The surface that the binder covers on its target, a bacterial DUF2703 domain-containing protein, is made mostly of strands and loops, with a small contribution from a helix. It mixes nonpolar side chains with charged ones, chiefly arginines. The binder is a 94-residue minibinder.

Target sequence: MRIELLYYPECPSHERALELLRDALALEGIDAPIEVIRIDTQQQAEQYRFVGSPTIRIDGREVQPQPHLPYRLTCRAFLHEDGRLSPLPSLATLRAALRNTHPEGGDEDGNRSIGI

Starting binder sequence: SMILDAFKRFLNRELKILVPAVIKQARKRGIPEQRIKEIVGFVERQFLDVHRSVRDGDKPQALAAVQVAIDVLDSNGLLTPKARGVLERVRNRV

In silico complex, binder last:
Amino acid sequence: MRIELLYYPECPSHERALELLRDALALEGIDAPIEVIRIDTQQQAEQYRFVGSPTIRIDGREVQPQPHLPYRLTCRAFLHEDGRLSPLPSLATLRAALRNTHPEGGDEDGNRSIGI
Amino acid sequence: SMILDAFKRFLNRELKILVPAVIKQARKRGIPEQRIKEIVGFVERQFLDVHRSVRDGDKPQALAAVQVAIDVLDSNGLLTPKARGVLERVRNRV
Repeated sequence: MRIELLYYPECPSHERALELLRDALALEGIDAPIEVIRIDTQQQAEQYRFVGSPTIRIDGREVQPQPHLPYRLTCRAFLHEDGRLSPLPSLATLRAALRNTHPEGGDEDGNRSIGI
Repeated sequence: SMILDAFKRFLNRELKILVPAVIKQARKRGIPEQRIKEIVGFVERQFLDVHRSVRDGDKPQALAAVQVAIDVLDSNGLLTPKARGVLERVRNRV
């Protein structure tokens, strides 16, 4: 499983986003490293398809994608289950994204409930 | 430039009105202090984006930053008449 956290340093939420993402991984029983990628320039935002900080990708799939937004050095908002907008995704959103990701290359050991 | 310096001072004055109003309303609504800090920080960064976008001549981006701040405040029940007044003045100055 490949997990990426892309951030813009002027948006302070990335440290909290990293903590939330670690909590979600622990709760789902996933032992995977988080790649933290700093976005400093407009060129990097375009290269990484970065619509705002934080951006979280799980196996290349963006959590709450906003494909209509331009790539830019800004902070983004996430929709929560109660309809509120927040600078951070909910823990539940992250856990659902981790559960809904298929292993790359057809690895079929997604049966975490075995308790190993 | 003197025009950009005046605009920066304008944004700082409006932010000094907005932040205390948002905090007061958030506490009244029982929003946890940690969430209040996150919302305020986000709105403050949108004001930085407004300033940078105007400096760079990107009016659509400046208006987008104002609208994102409005949407976050509104969805949390924090867009009081005072807060709305601040954000509308900023939007009109862009």

On the target, the strands supply T74, C75, R76, G83, R84 and L85, and a helix supplies R16. Loops add Y8, E10, C11, P12, R72, L73, A77, P87 and L88. All structures here are computed, and effects on binding are inferred from them rather than measured. Each round mutates the current lead, initially the starting design, whose placement on the target is too uncertain for contacts to be assigned.

## Round 1: position 42

The first mutation is F to V at position 42, in helix 2 of the binder, replacing an aromatic ring of unknown contacts with a small branched side chain. Provided this mutation is present, the binder's hold on the target is predicted to loosen. The variant has no reliable placement either, so a loss of nonpolar surface is only a possible reason. F42 stays.

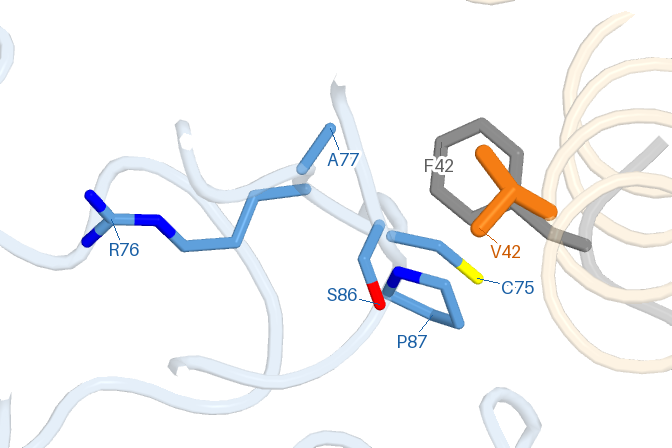
F to V at binder position 42, with the old side chain in gray, the new one in orange, and target residues C75, R76, A77, S86 and P87 in blue. In every panel, a dashed line is a polar contact in that particular model; the text counts only contacts that most of the models share.

## Round 2: positions 42 and 45

Helix 2 receives F to L at position 42 and R to I at position 45, making both side chains aliphatic. This pair weakens predicted binding. No trustworthy contacts explain the decline, and the two mutations cannot be judged separately.

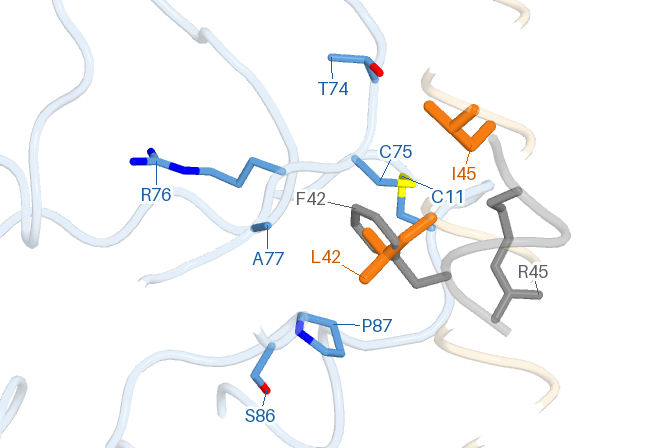
F to L at position 42 and R to I at position 45, with target residues including C11, T74, C75 and P87.

## Round 3: positions 38 and 61

E to V at position 38 removes a negative charge from helix 2, while Q to E at position 61 adds one to helix 3. In this variant, modelled recognition of the target is poorer. Moving a charge could matter against an arginine-rich surface, but the docking is too uncertain to confirm this.

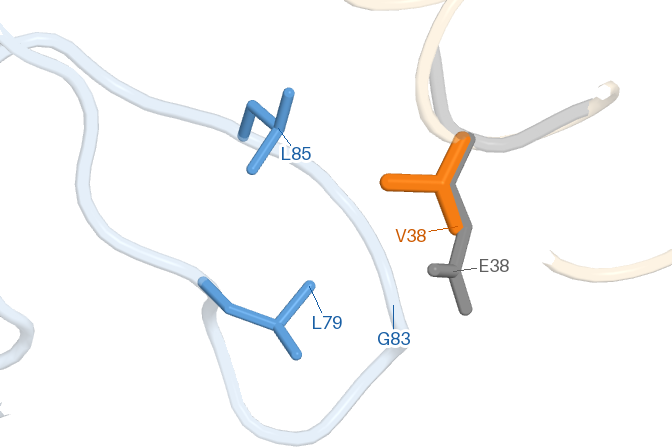
E to V at position 38, with the old binder laid onto the new pose beside target L79, G83 and L85.

## Round 4: positions 49 and 76

D to L at position 49 in helix 2 and N to I at position 76 in helix 3 replace polar residues of undetermined contacts with hydrophobic ones. The sequence containing both is predicted to bind more loosely. Neither new side chain can form hydrogen bonds, a possible cost that the unsettled model cannot establish.

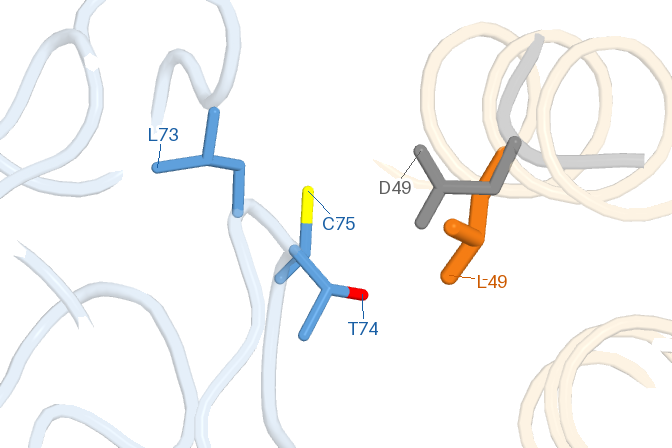
D to L at position 49, with target L73, T74 and C75.

## Round 5: positions 42 and 45

This round evaluates F to I at position 42 with R to Q at position 45, removing a ring and a positive charge from helix 2. The resulting binder is expected to bind more weakly than the current lead. Its contacts are unresolved. V, L and I at position 42 have all appeared in poorer variants, which suggests a preference for the ring, although only V is tested alone.

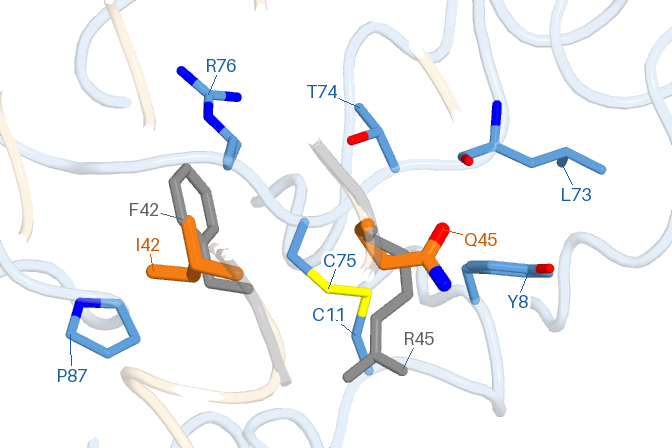
F to I at position 42 and R to Q at position 45, with the old binder superposed on the new pose and target residues including Y8, C11, C75 and P87.

## Round 6: positions 49 and 75

D to E at position 49 lengthens an acidic side chain in helix 2, and S to E at position 75 introduces another in helix 3. With both present, the binder's grip is predicted to slacken. The model offers no dependable contacts, but extra negative charge does not appear sufficient, despite the target's arginines.

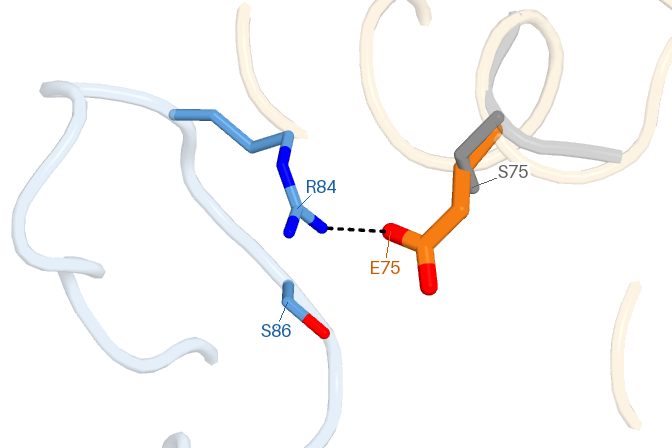
S to E at position 75, with the old binder laid onto the new pose beside target R84 and S86.

## Round 7: positions 52 and 75

R to D at position 52 reverses a charge in helix 2, and S to D at position 75 exchanges a hydroxyl for a carboxylate. Together they weaken computed binding. The binder's position remains ambiguous, leaving the cause open.

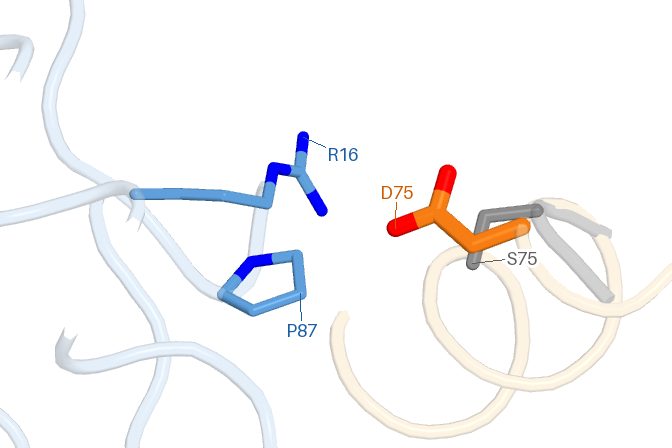
S to D at position 75, with the old binder superposed on the new pose and target R16 and P87.

## Round 8: position 76

N to H at position 76 replaces a helix 3 amide, whose partners are undefined, with a larger imidazole ring. In this variant, predicted recognition is poorer. No contacts account for this, but the single mutation shows that the prediction prefers N to H here, even though both are polar.

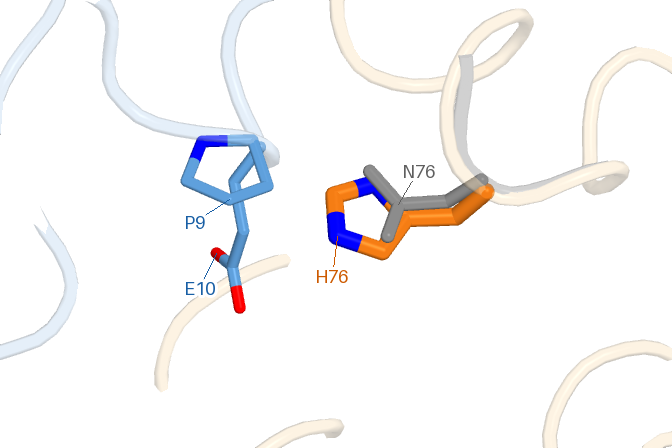
N to H at position 76, with the old binder laid onto the new pose beside target P9 and E10.

## Round 9: positions 52 and 70

R to N at position 52 shortens and neutralizes a helix 2 side chain, while I to M at position 70 puts a more flexible one in helix 3. The sequence carrying them binds more loosely in the prediction. Without a settled complex, effects on the interface cannot be distinguished from effects on the binder's own packing.

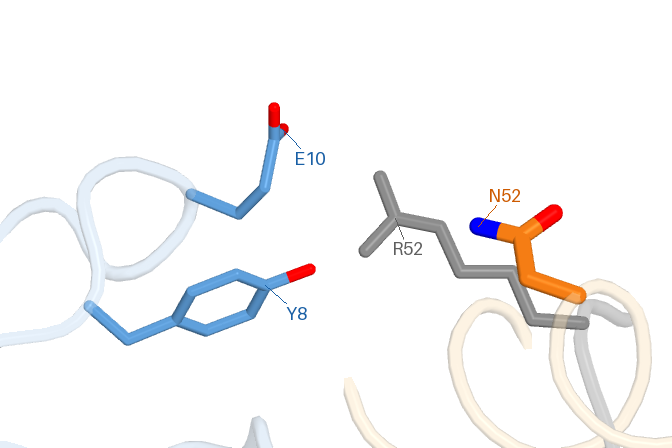
R to N at position 52, with target Y8 and E10.

## Round 10: positions 42 and 75

The next variant combines F to V at position 42 with S to E at position 75, trimming helix 2 and adding charge to helix 3. It is predicted to bind more weakly than the current lead. This agrees with rounds 1 and 6, though again no firm contacts supply a reason.

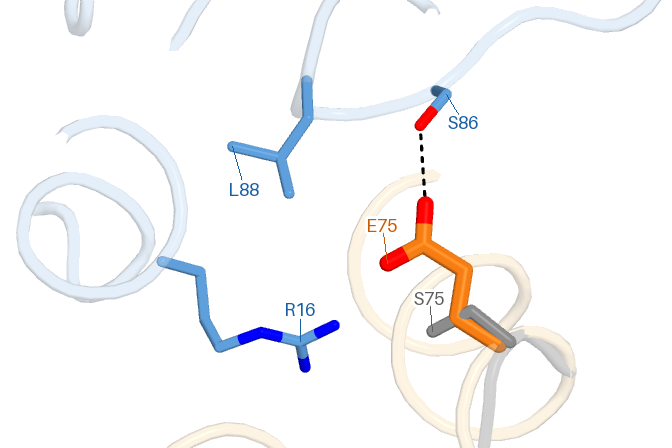
S to E at position 75, with the old binder superposed on the new pose and target R16, S86 and L88.

## Round 11: positions 34 and 38

Q to H at position 34 and E to D at position 38 alter neighbouring turns of helix 2. With these mutations, the binder's hold is expected to stay about the same. Its placement is still uncertain, and the retained polarity and negative charge may be why little changes. The starting design remains the current lead.

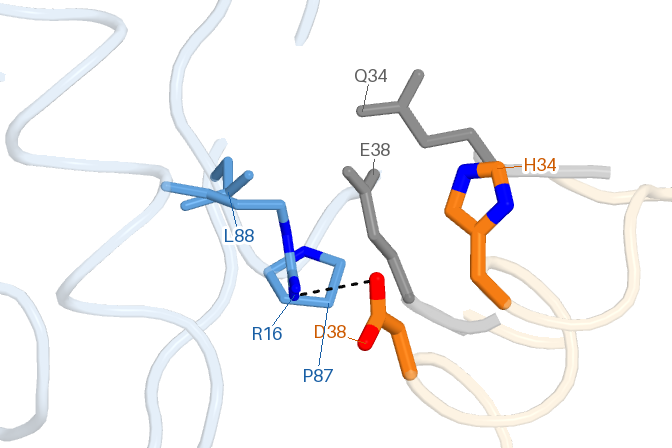
Q to H at position 34 and E to D at position 38, with target R16, P87 and L88.

## Round 12: position 45

R to F at position 45 replaces a flexible, positive helix 2 side chain, which has no assignable contacts, with an aromatic ring. This mutation greatly strengthens predicted binding, and the variant becomes the current lead.

The binder now adopts a well-defined pose, with F45 resting against target Y8, E10, C11, T74 and C75. The ring probably anchors the complex by bridging the loop and strand that form this patch. Removing a positive charge near an arginine-rich surface may also help, but I and Q removed it too and brought no gain, albeit alongside mutations at position 42.

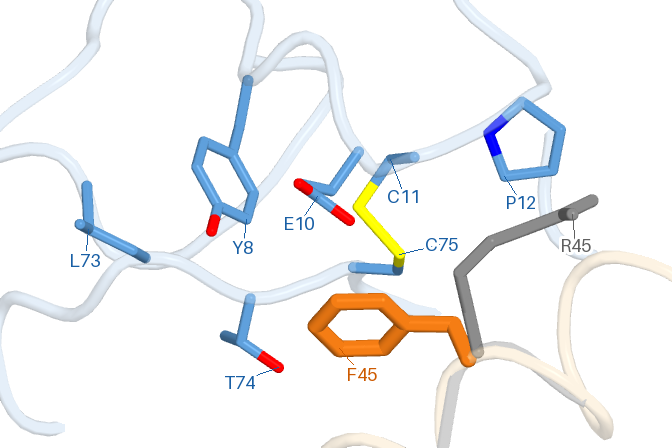
R to F at position 45, with target Y8, E10, C11, P12, L73, T74 and C75.

## Round 13: positions 61 and 75

Helix 3 receives Q to F at position 61 and S to D at position 75. In the current lead, Q61 lies against target R72, while S75 contacts target R84 and L85 and hydrogen-bonds to the L85 backbone. In the variant, modelled recognition is far poorer, and neither mutation is kept.

The defined pose disappears. Aspartate may fit badly where a small hydroxyl meets the backbone, consistent with the earlier variants carrying an acid here, but F61 could equally be responsible.

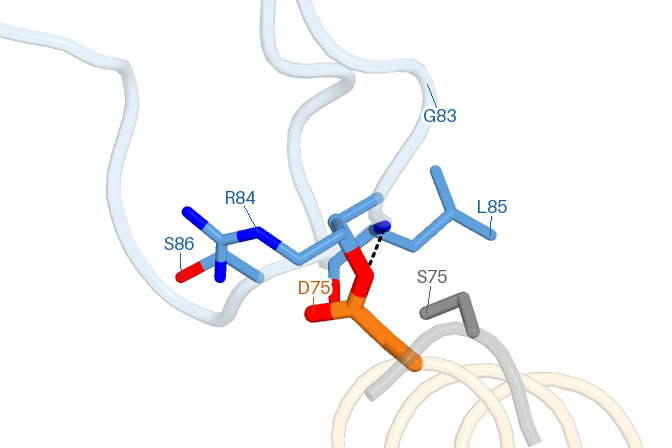
S to D at position 75, with target G83, R84, L85 and S86.

## Round 14: positions 45 and 76

F to V at position 45 shrinks the side chain that covers target Y8, E10, C11, T74 and C75. N to F at position 76 replaces a residue hydrogen-bonded to the backbone of target L85. The sequence containing both is predicted to bind far more loosely, so the current lead stands.

The binder can no longer be placed reliably. Valine is probably too short to span the patch, and phenylalanine lacks the amide's hydrogen-bonding groups, but their separate costs are unknown.

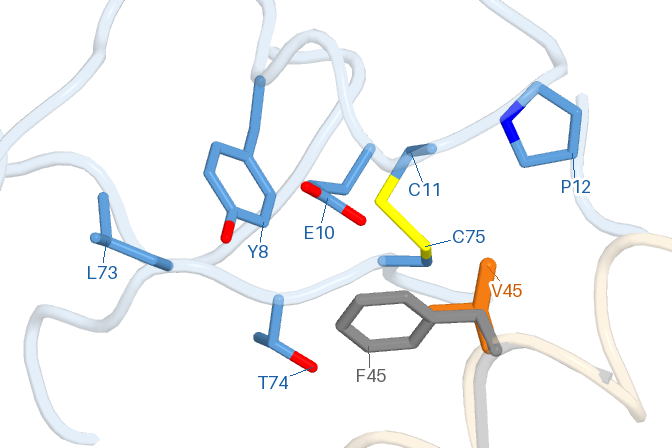
F to V at position 45, with the variant laid onto the earlier design's pose and target residues including Y8, E10, C11, T74 and C75.

## Round 15: positions 48 and 68

This round evaluates L to H at position 48 in helix 2 and V to L at position 68 in helix 3. L48 only grazes target E10, and V68 makes no persistent contact with the target. This binder is predicted to bind more strongly than the current lead, and replaces it.

H48 has no lasting target partner, whereas L68 lightly brushes target C75 and A77. Elsewhere, binder R52 loses its hydrogen bond to target Y8. The longer leucine may extend the nonpolar packing, and histidine may better suit a position off the interface, but such light contacts explain the gain only weakly, and neither mutation is isolated.

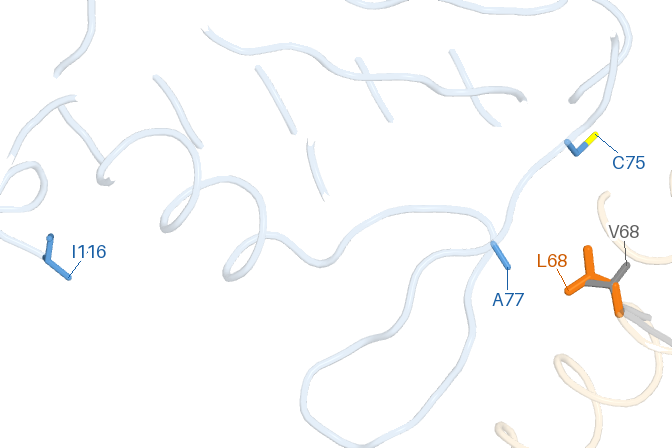
V to L at position 68, with target C75, A77 and I116.

## Round 16: position 72

V to R at position 72 puts a long, charged side chain in helix 3, where valine just reaches target A77 and L85. Provided this mutation is present, the binder's hold is predicted to loosen greatly, and the variant is set aside. No dependable pose survives. Arginine probably crowds this nonpolar spot, and may also be repelled by the target's arginines.

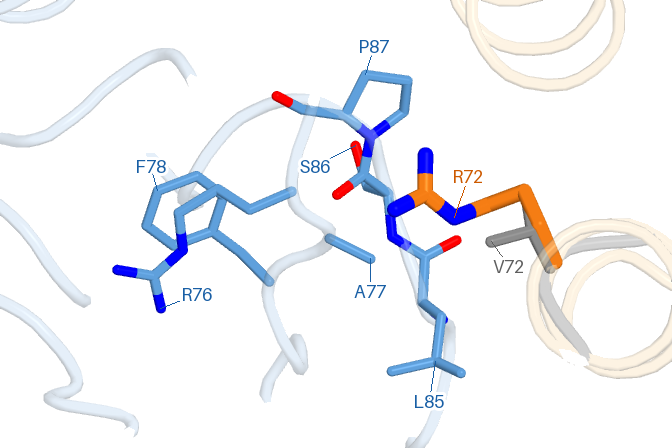
V to R at position 72, with the variant laid onto the earlier design's pose and target residues including R76, A77, L85 and P87.

## The final design and its interface

The best design is that of round 15, whose predicted binding is far better than that of the start. It carries R to F at position 45, L to H at position 48 and V to L at position 68.

Final binder sequence: SMILDAFKRFLNRELKILVPAVIKQARKRGIPEQRIKEIVGFVEFQFHDVHRSVRDGDKPQALAAVQLAIDVLDSNGLLTPKARGVLERVRNRV

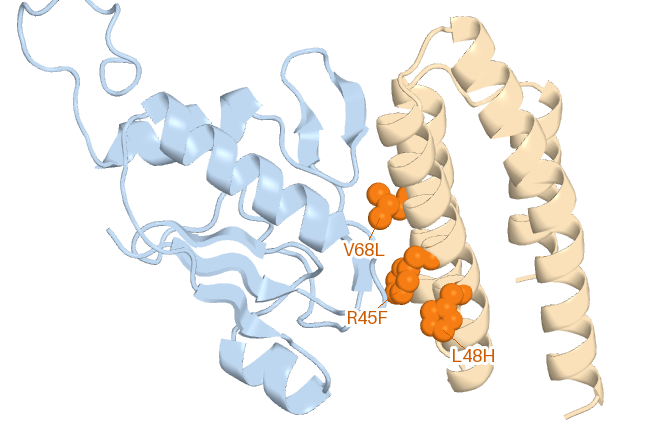
The whole final complex, with the target in pale blue, the binder in pale orange and the side chains that differ from the start as orange spheres.

The predictions favor an aromatic centre on binder helix 2. F45, the best-supported choice, covers target Y8, E10, C11, T74 and C75, while F42 sits against target C75, R76, A77 and P87. Acidic residues flank these rings: binder E38 forms a salt bridge with target R16 and contacts L88, and binder D49 pairs with target R72. Binder R35 lies against target R84, and binder R52 hydrogen-bonds to the target L73 backbone close to R72, so some proximity of like charges is tolerated.

On helix 3, the predictions favor compact, neutral polar residues, S75 and N76, that hydrogen-bond to the backbone of target L85, with Q61 retained against target R72. They also favor the small nonpolar V72, and L68 when paired with H48 on helix 2. They disfavor valine at position 42, histidine at 76 and especially arginine at 72. On the less direct evidence of combined mutations, they also argue against other aliphatic replacements for either ring, acids at position 75 and hydrophobic residues at positions 38, 49, 61 and 76.